# Shaping a nanobody against an N-acetyltransferase

The target is an N-acetyltransferase from Ignavibacteria, or possibly one domain of it.

Target sequence: MNDEVKHSKEKQLFFIDIGNQRAELKYFMETENVMNVMNTYVPDSLRGKGIAGKLVEECLHYAKENSCRIIPSCSYVYSYIKKHPEFEAMLLNE

The site spans strand residues Phe28, Glu30, Asn36, Met38, Asn39, Ile71 and Pro72, helical Ser75 and Tyr78, and loop residues Ser73, Leu92 and Asn93. The binder is a nanobody of 114 residues.

Starting design: QVQLVESGGGLVQAGGSLRLSCAASGSVSDIKSMGWYRQAPGKQRELVAAIYRYVGTYYADSVKGRFTLSRDNAKNTVYLQMNSLKPEDTAVYYCNVLLDEPYWGQGTQVTVSS

Numbering runs sequentially along each chain, without an antibody scheme. All structures and outcomes here are predictions from a model, not experimental findings.

Initially, the binder's CDR2 loop lies against the target's Ile71–Tyr78 stretch, Leu92 and Asn93. CDR1 meets target Met38 and Ser73, CDR3 meets Phe28 and Met38, and framework Tyr37 hydrogen-bonds to target Glu30. Every replacement is in the binder, and each mutant is compared with the template, the best design so far.

## 1. p.Arg53Ile

Arg53, in CDR2, has no steady contact with the target. With isoleucine there, the mutant outperforms the starting design in silico and becomes the template.

Ile53 only grazes target Pro72 and Ser73. In the framework, Tyr37 now packs against target Glu30, while Gln44 and Arg45 hydrogen-bond to target Glu32 and the Glu30 backbone, respectively. Removing a long, charged side chain may let the binder settle more comfortably.

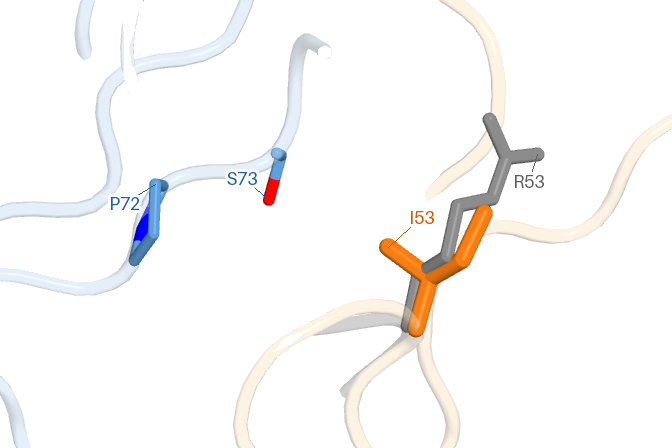
p.Arg53Ile beside target Pro72 and Ser73, with the old side chain gray, the new one orange and target residues blue. The close-ups each come from a single predicted structure, whose polar contacts are dashed; the discussion ignores those that don't recur across predictions.

## 2. p.Pro102Val

Pro102, in CDR3, rests on target Phe28. The mutant performs about the same in silico, so the template stays.

Val102 reaches target Met38 as well, but binder Gln44, Arg45 and Tyr52 lose their hydrogen bonds. The gain and the losses may cancel.

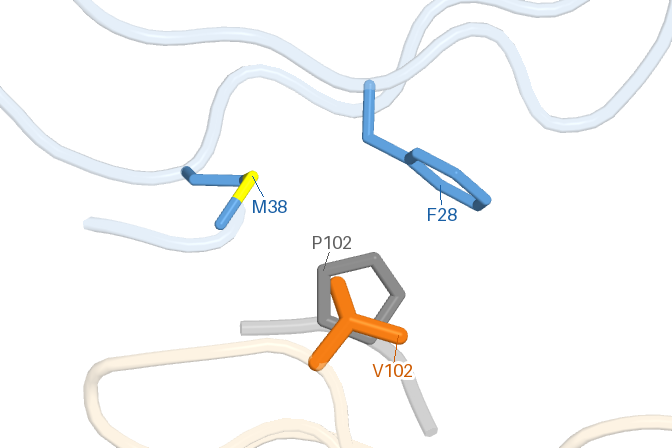
p.Pro102Val with target Phe28 and Met38.

## 3. p.Ile53Leu and p.Leu98Trp

Ile53 brushes target Pro72 and Ser73, and CDR3's Leu98 lies against Phe28 and Met38. This mutant is expected to be a weaker binder and is dropped.

The binder shifts: Leu53 has no steady partner, and Trp98 keeps Met38 but loses Phe28. The bulky indole may fit poorly, though either replacement could be responsible.

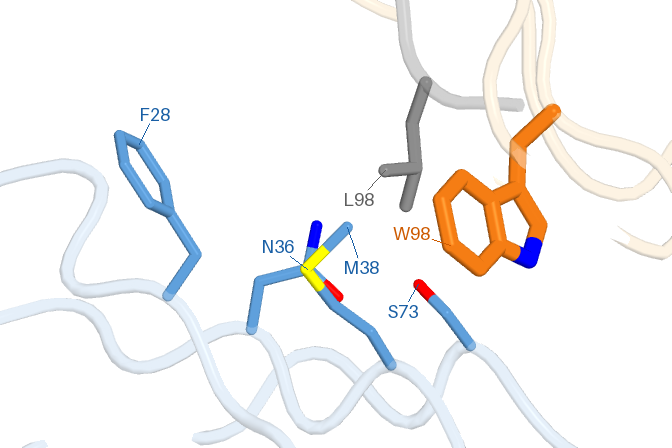
p.Leu98Trp among target Phe28, Asn36, Met38 and Ser73.

## 4. p.Tyr52Leu

Tyr52, in CDR2, hydrogen-bonds to target Glu30 and packs against Glu30, Ile71 and Leu92. Leucine here underperforms in silico, leaving the template unchanged.

Leu52 retains only Ile71. It is hydrophobic, but probably lacks the reach and flat face with which the ring covers this patch.

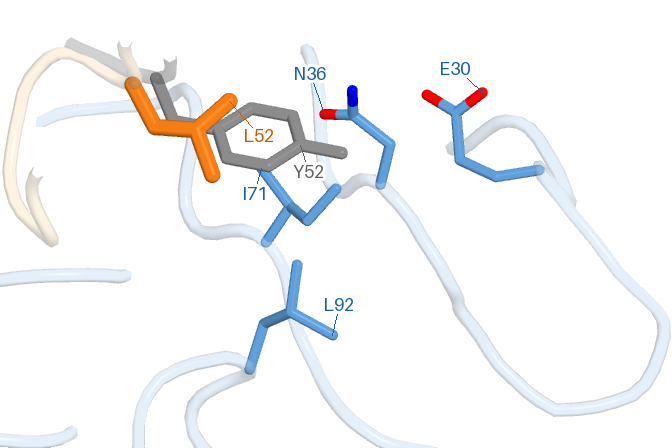
p.Tyr52Leu with target Glu30, Asn36, Ile71 and Leu92.

## 5. p.Tyr52Ile and p.Gly56Arg

Tyr52 spans target Glu30, Ile71 and Leu92, while nearby Gly56 makes no lasting contact. The mutant is expected to be a far weaker binder and is discarded.

No reliable binding arrangement emerges. Losing the ring could explain this, as could losing glycine's backbone freedom; the pair cannot separate them.

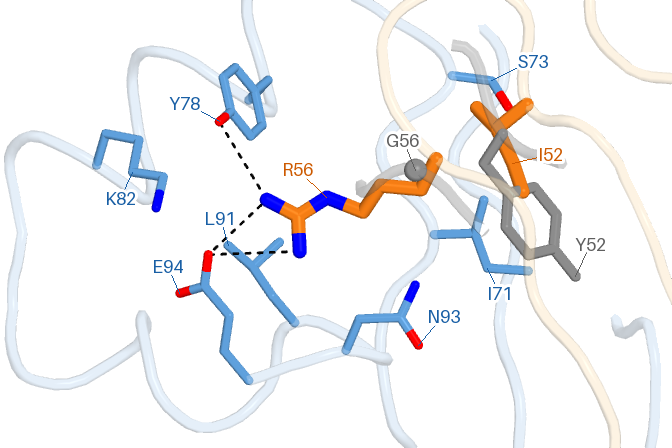
p.Tyr52Ile and p.Gly56Arg, with target residues including Ile71, Tyr78 and Asn93.

## 6. p.Tyr54Arg

Tyr54, in CDR2, lies along target Pro72, Ser73, Cys74, Ser75 and Tyr78. The arginine mutant underperforms by a wide margin in silico, and the template stands.

The model cannot place the binder confidently. A flexible, charged chain is probably a poor substitute for a rigid ring against proline and tyrosine.

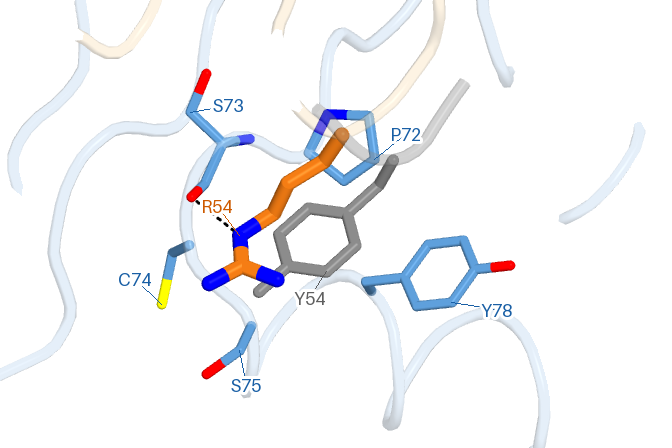
p.Tyr54Arg beside target Pro72 to Ser75 and Tyr78.

## 7. p.Thr57Lys

In the template, CDR2's Thr57 has no consistent target partner. Predicted binding is essentially unchanged with lysine, which is not kept.

Lys57 makes a backbone hydrogen bond with target Asn93, while binder Tyr54 slips off Pro72. The starting threonine makes that bond too, so it probably owes little to the side chain.

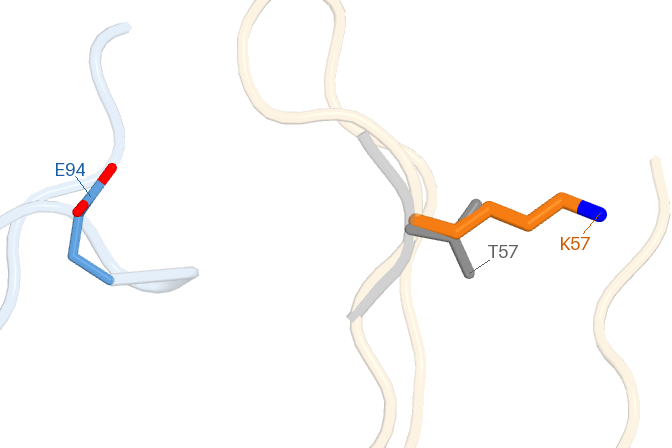
p.Thr57Lys near target Glu94.

## 8. p.Asp100Thr

Asp100, in CDR3, only skims target Met38. A weaker binder is expected from this replacement, so aspartate stays.

Thr100 touches Met38 just as lightly, and the contacts do not explain the result.

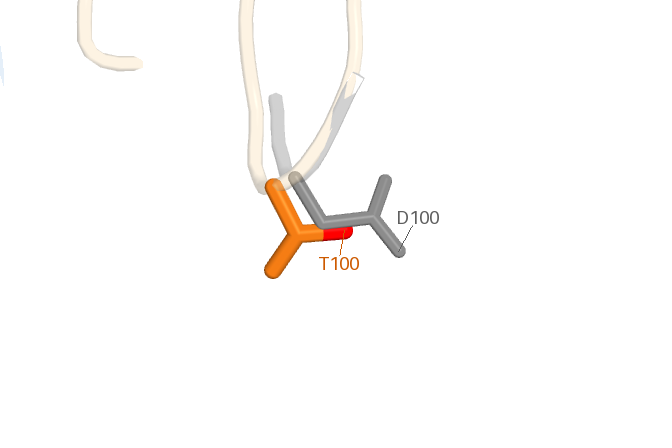
p.Asp100Thr, with no target residue close enough to be drawn.

## 9. p.Lys32Asn and p.Pro102Leu

Lys32, in CDR1, hydrogen-bonds to the backbone of target Met38 and leans on Ser73; Pro102 sits on Phe28. The mutant draws level with the template in silico and is not adopted.

Asn32 bonds to the Ser73 backbone instead, and Leu102 covers both Phe28 and Met38. Binder Val55 gains target Ile71, but framework contacts with Glu30 and Glu32 are lost. These changes may offset each other.

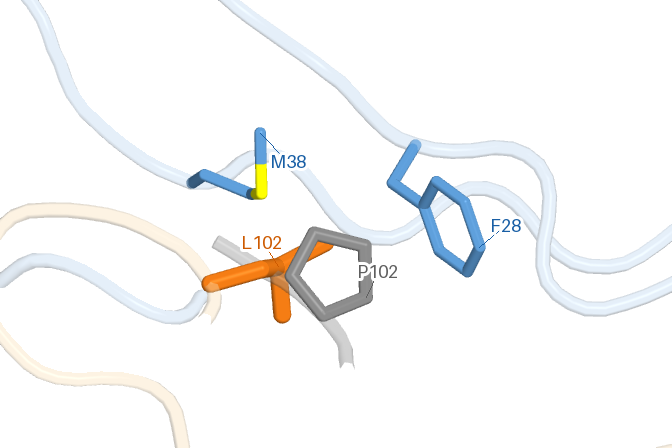
p.Pro102Leu with target Phe28 and Met38.

## 10. p.Lys32Asn

Here only Lys32 changes, the partner of target Met38 and Ser73. The mutant underperforms in silico, and lysine is retained.

Asn32 hardly touches Ser73 and seems too short to reach the Met38 backbone. By inference, Leu102 compensates for this replacement in the previous mutant.

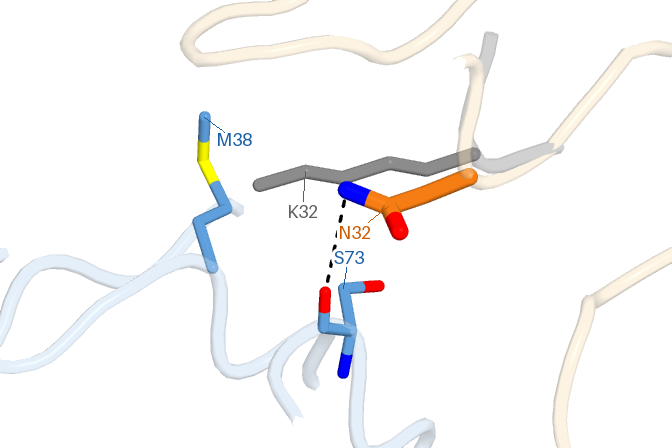
p.Lys32Asn with target Met38 and Ser73.

## 11. p.Tyr54Gln and p.Leu98Tyr

Tyr54 covers target Pro72 to Ser75 and Tyr78, and Leu98 covers Phe28 and Met38. A much weaker binder is expected, and neither replacement is kept.

The binder moves, leaving Gln54 with only Tyr78, while Tyr98 trades Phe28 for Ser73. The missing ring at 54 is a likely cause, but extra bulk at 98 may contribute.

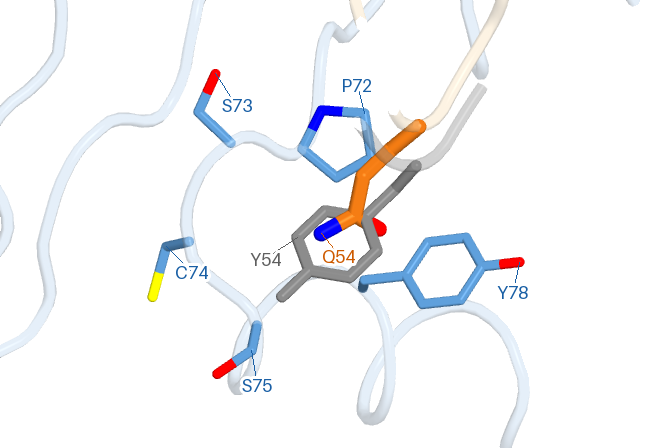
p.Tyr54Gln beside target Pro72 to Ser75 and Tyr78.

## 12. p.Tyr54Asn

Tyr54 alone is replaced at its seat between target Pro72 and Tyr78. In silico the mutant underperforms severely, so the template holds.

Asn54 still touches Tyr78 and hydrogen-bonds to the Pro72 backbone. That bond apparently cannot make up for the ring's broad packing.

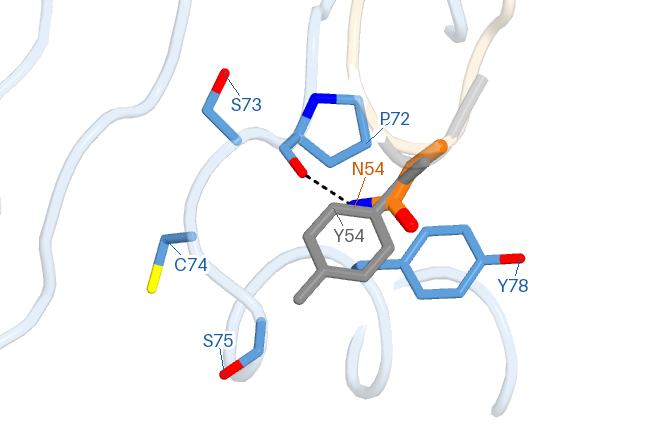
p.Tyr54Asn beside target Pro72 to Ser75 and Tyr78.

## 13. p.Tyr54Glu and p.Tyr58Ile

Tyr54 lies on the Pro72–Tyr78 patch, and Tyr58, also in CDR2, rests on target Leu92. This mutant is expected to be a far weaker binder and is set aside.

It finds no dependable placement. Glutamate fits the pattern of ringless residues faring poorly at 54, although the effect of Ile58 is not isolated.

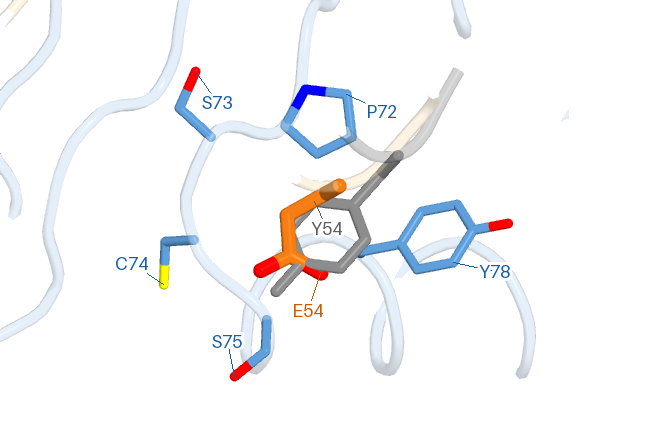
p.Tyr54Glu beside target Pro72 to Ser75 and Tyr78.

## 14. p.Tyr52Ile

Tyr52, which contacts target Glu30, Ile71 and Leu92, now becomes isoleucine with Gly56 intact. The mutant underperforms heavily in silico and is rejected.

The model again cannot settle on a complex, so Ile52 suffices to explain mutant 5. Isoleucine fares worse than leucine, perhaps because branching close to the backbone compounds the loss of the ring.

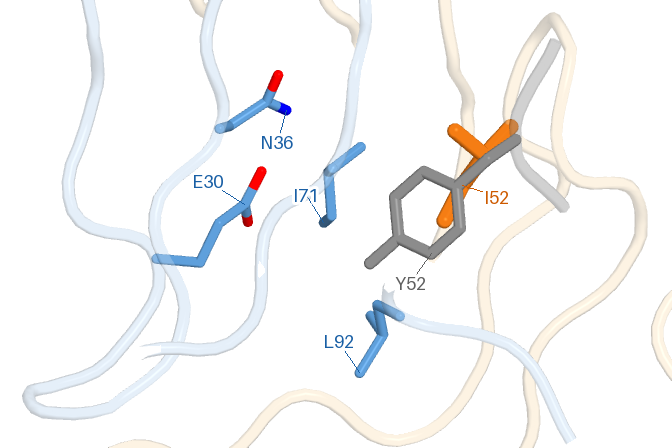
p.Tyr52Ile with target Glu30, Asn36, Ile71 and Leu92.

## 15. p.Pro102Gln

Pro102's partner is target Phe28. With glutamine, the mutant is expected to be a stronger binder, and it becomes the template.

Gln102 packs against Phe28 and Met38, and binder Val55 gains target Ile71 and Leu92. The hydrogen bonds from binder Gln44 and Arg45 disappear, so they seem dispensable. Valine and leucine also reach Met38, so that contact alone cannot explain the gain; glutamine's polar tip may better suit a partly exposed position.

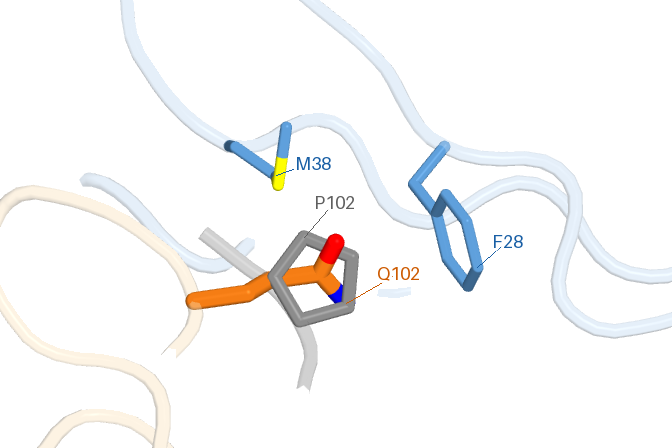
p.Pro102Gln with target Phe28 and Met38.

## 16. p.Tyr52Phe

Tyr52 now hydrogen-bonds to target Glu30 and packs against Ile71 and Leu92. Removing its hydroxyl makes little difference in silico, and the template keeps tyrosine.

Phe52 holds only Ile71, while binder Tyr37 regains packing against Glu30. Leucine has the same contact at 52 yet fares worse than tyrosine, suggesting that the ring's shape matters more than the hydrogen bond.

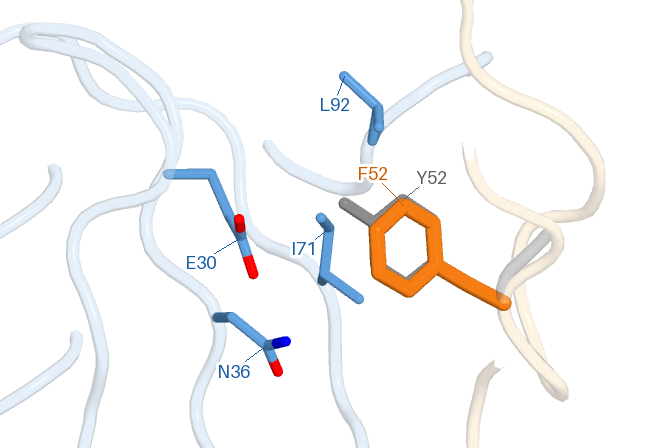
p.Tyr52Phe with target Glu30, Asn36, Ile71 and Leu92.

## 17. p.Ser33Asp and p.Tyr54His

Ser33, in CDR1, has no stable contact; Tyr54 here touches target Pro72, Ser75 and Tyr78. The mutant outperforms the template in silico, and both replacements carry forward.

Asp33 hydrogen-bonds to target Asn36 and Ser73, and His54 keeps a flat ring against Pro72 and Tyr78. Binder Lys32 regains the Met38 backbone, Ile53 packs against Ser73, and Trp104 meets Phe28. The new polar bonds are a plausible reason, but neither replacement is tested alone.

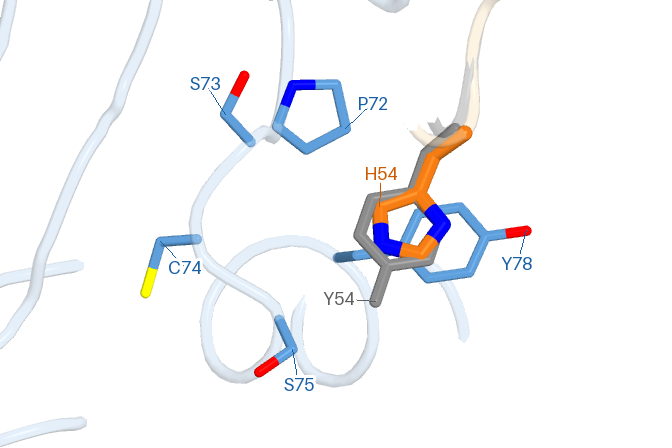
p.Tyr54His beside target Pro72 to Ser75 and Tyr78.

## 18. p.Asp33Asn and p.Tyr58Asp

Asp33 bonds to target Asn36 and Ser73, and Tyr58 leans on Leu92. Expected binding is about the same, so the template remains.

Asn33 keeps only Ser73, and binder Lys32 loses its backbone bond. Asp58 still touches Leu92, now joined by binder Tyr52 and Val55, which may balance those losses.

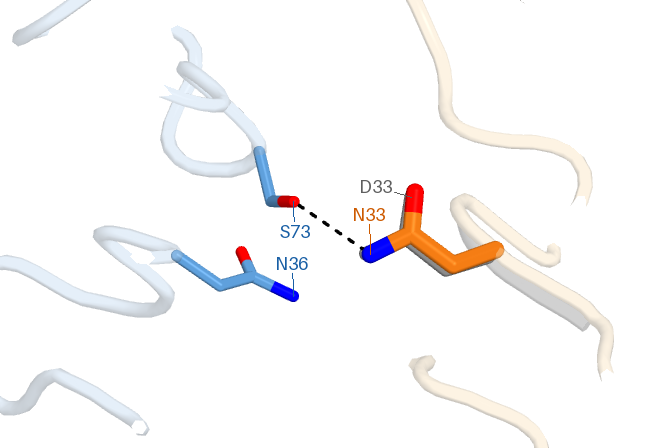
p.Asp33Asn with target Asn36 and Ser73.

## 19. p.His54Phe and p.Tyr58Leu

His54 sits against target Pro72 and Tyr78, and Tyr58 against Leu92. The mutant matches the template in silico without displacing it.

Phe54 adds Ser73 and Ser75, and Leu58 keeps Leu92. Position 54 seems to accept different aromatic rings, while 58 appears not to need one.

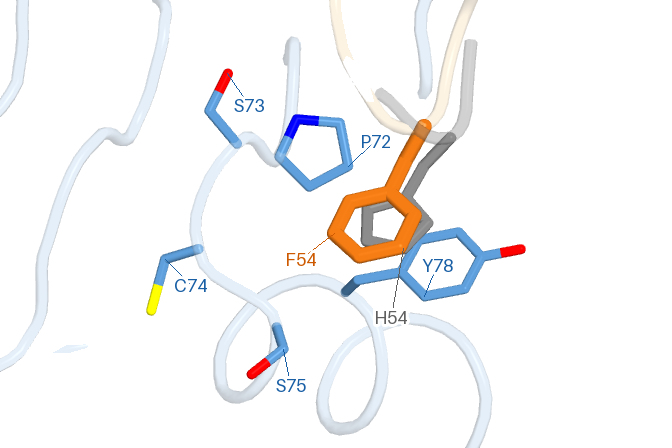
p.His54Phe beside target Pro72 to Ser75 and Tyr78.

## The final design and what the target wants

The best design is mutant 17, carrying p.Ser33Asp, p.Arg53Ile, p.Tyr54His and p.Pro102Gln. It is expected to be a far stronger binder than the starting design, and its interface is modelled with confidence.

Final design: QVQLVESGGGLVQAGGSLRLSCAASGSVSDIKDMGWYRQAPGKQRELVAAIYIHVGTYYADSVKGRFTLSRDNAKNTVYLQMNSLKPEDTAVYYCNVLLDEQYWGQGTQVTVSS

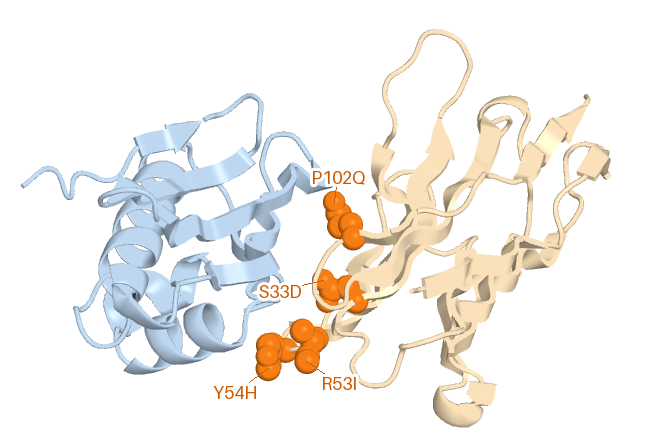
The whole final complex, with the target pale blue, the binder pale orange and side chains that differ from the start as orange spheres.

Above all, the predictions favor aromatic rings at two CDR2 positions: tyrosine or phenylalanine at 52, against target Ile71, and histidine, tyrosine or phenylalanine at 54, against Pro72 and Tyr78. Between them, isoleucine is preferred to arginine at 53. Positions 57 and 58 look more tolerant.

In CDR1, they favor lysine at 32, reaching the target's Met38 backbone, and probably a hydrogen-bonding aspartate or asparagine at 33, facing Ser73. In CDR3, they favor glutamine at 102 and leucine at 98 over the target's Phe28–Met38 patch, with aspartate kept at 100.

The predictions argue against aliphatic side chains at 52, ringless polar or charged ones at 54, and asparagine alone at 32. Large aromatics at 98 also look unpromising, though they appear only alongside other replacements.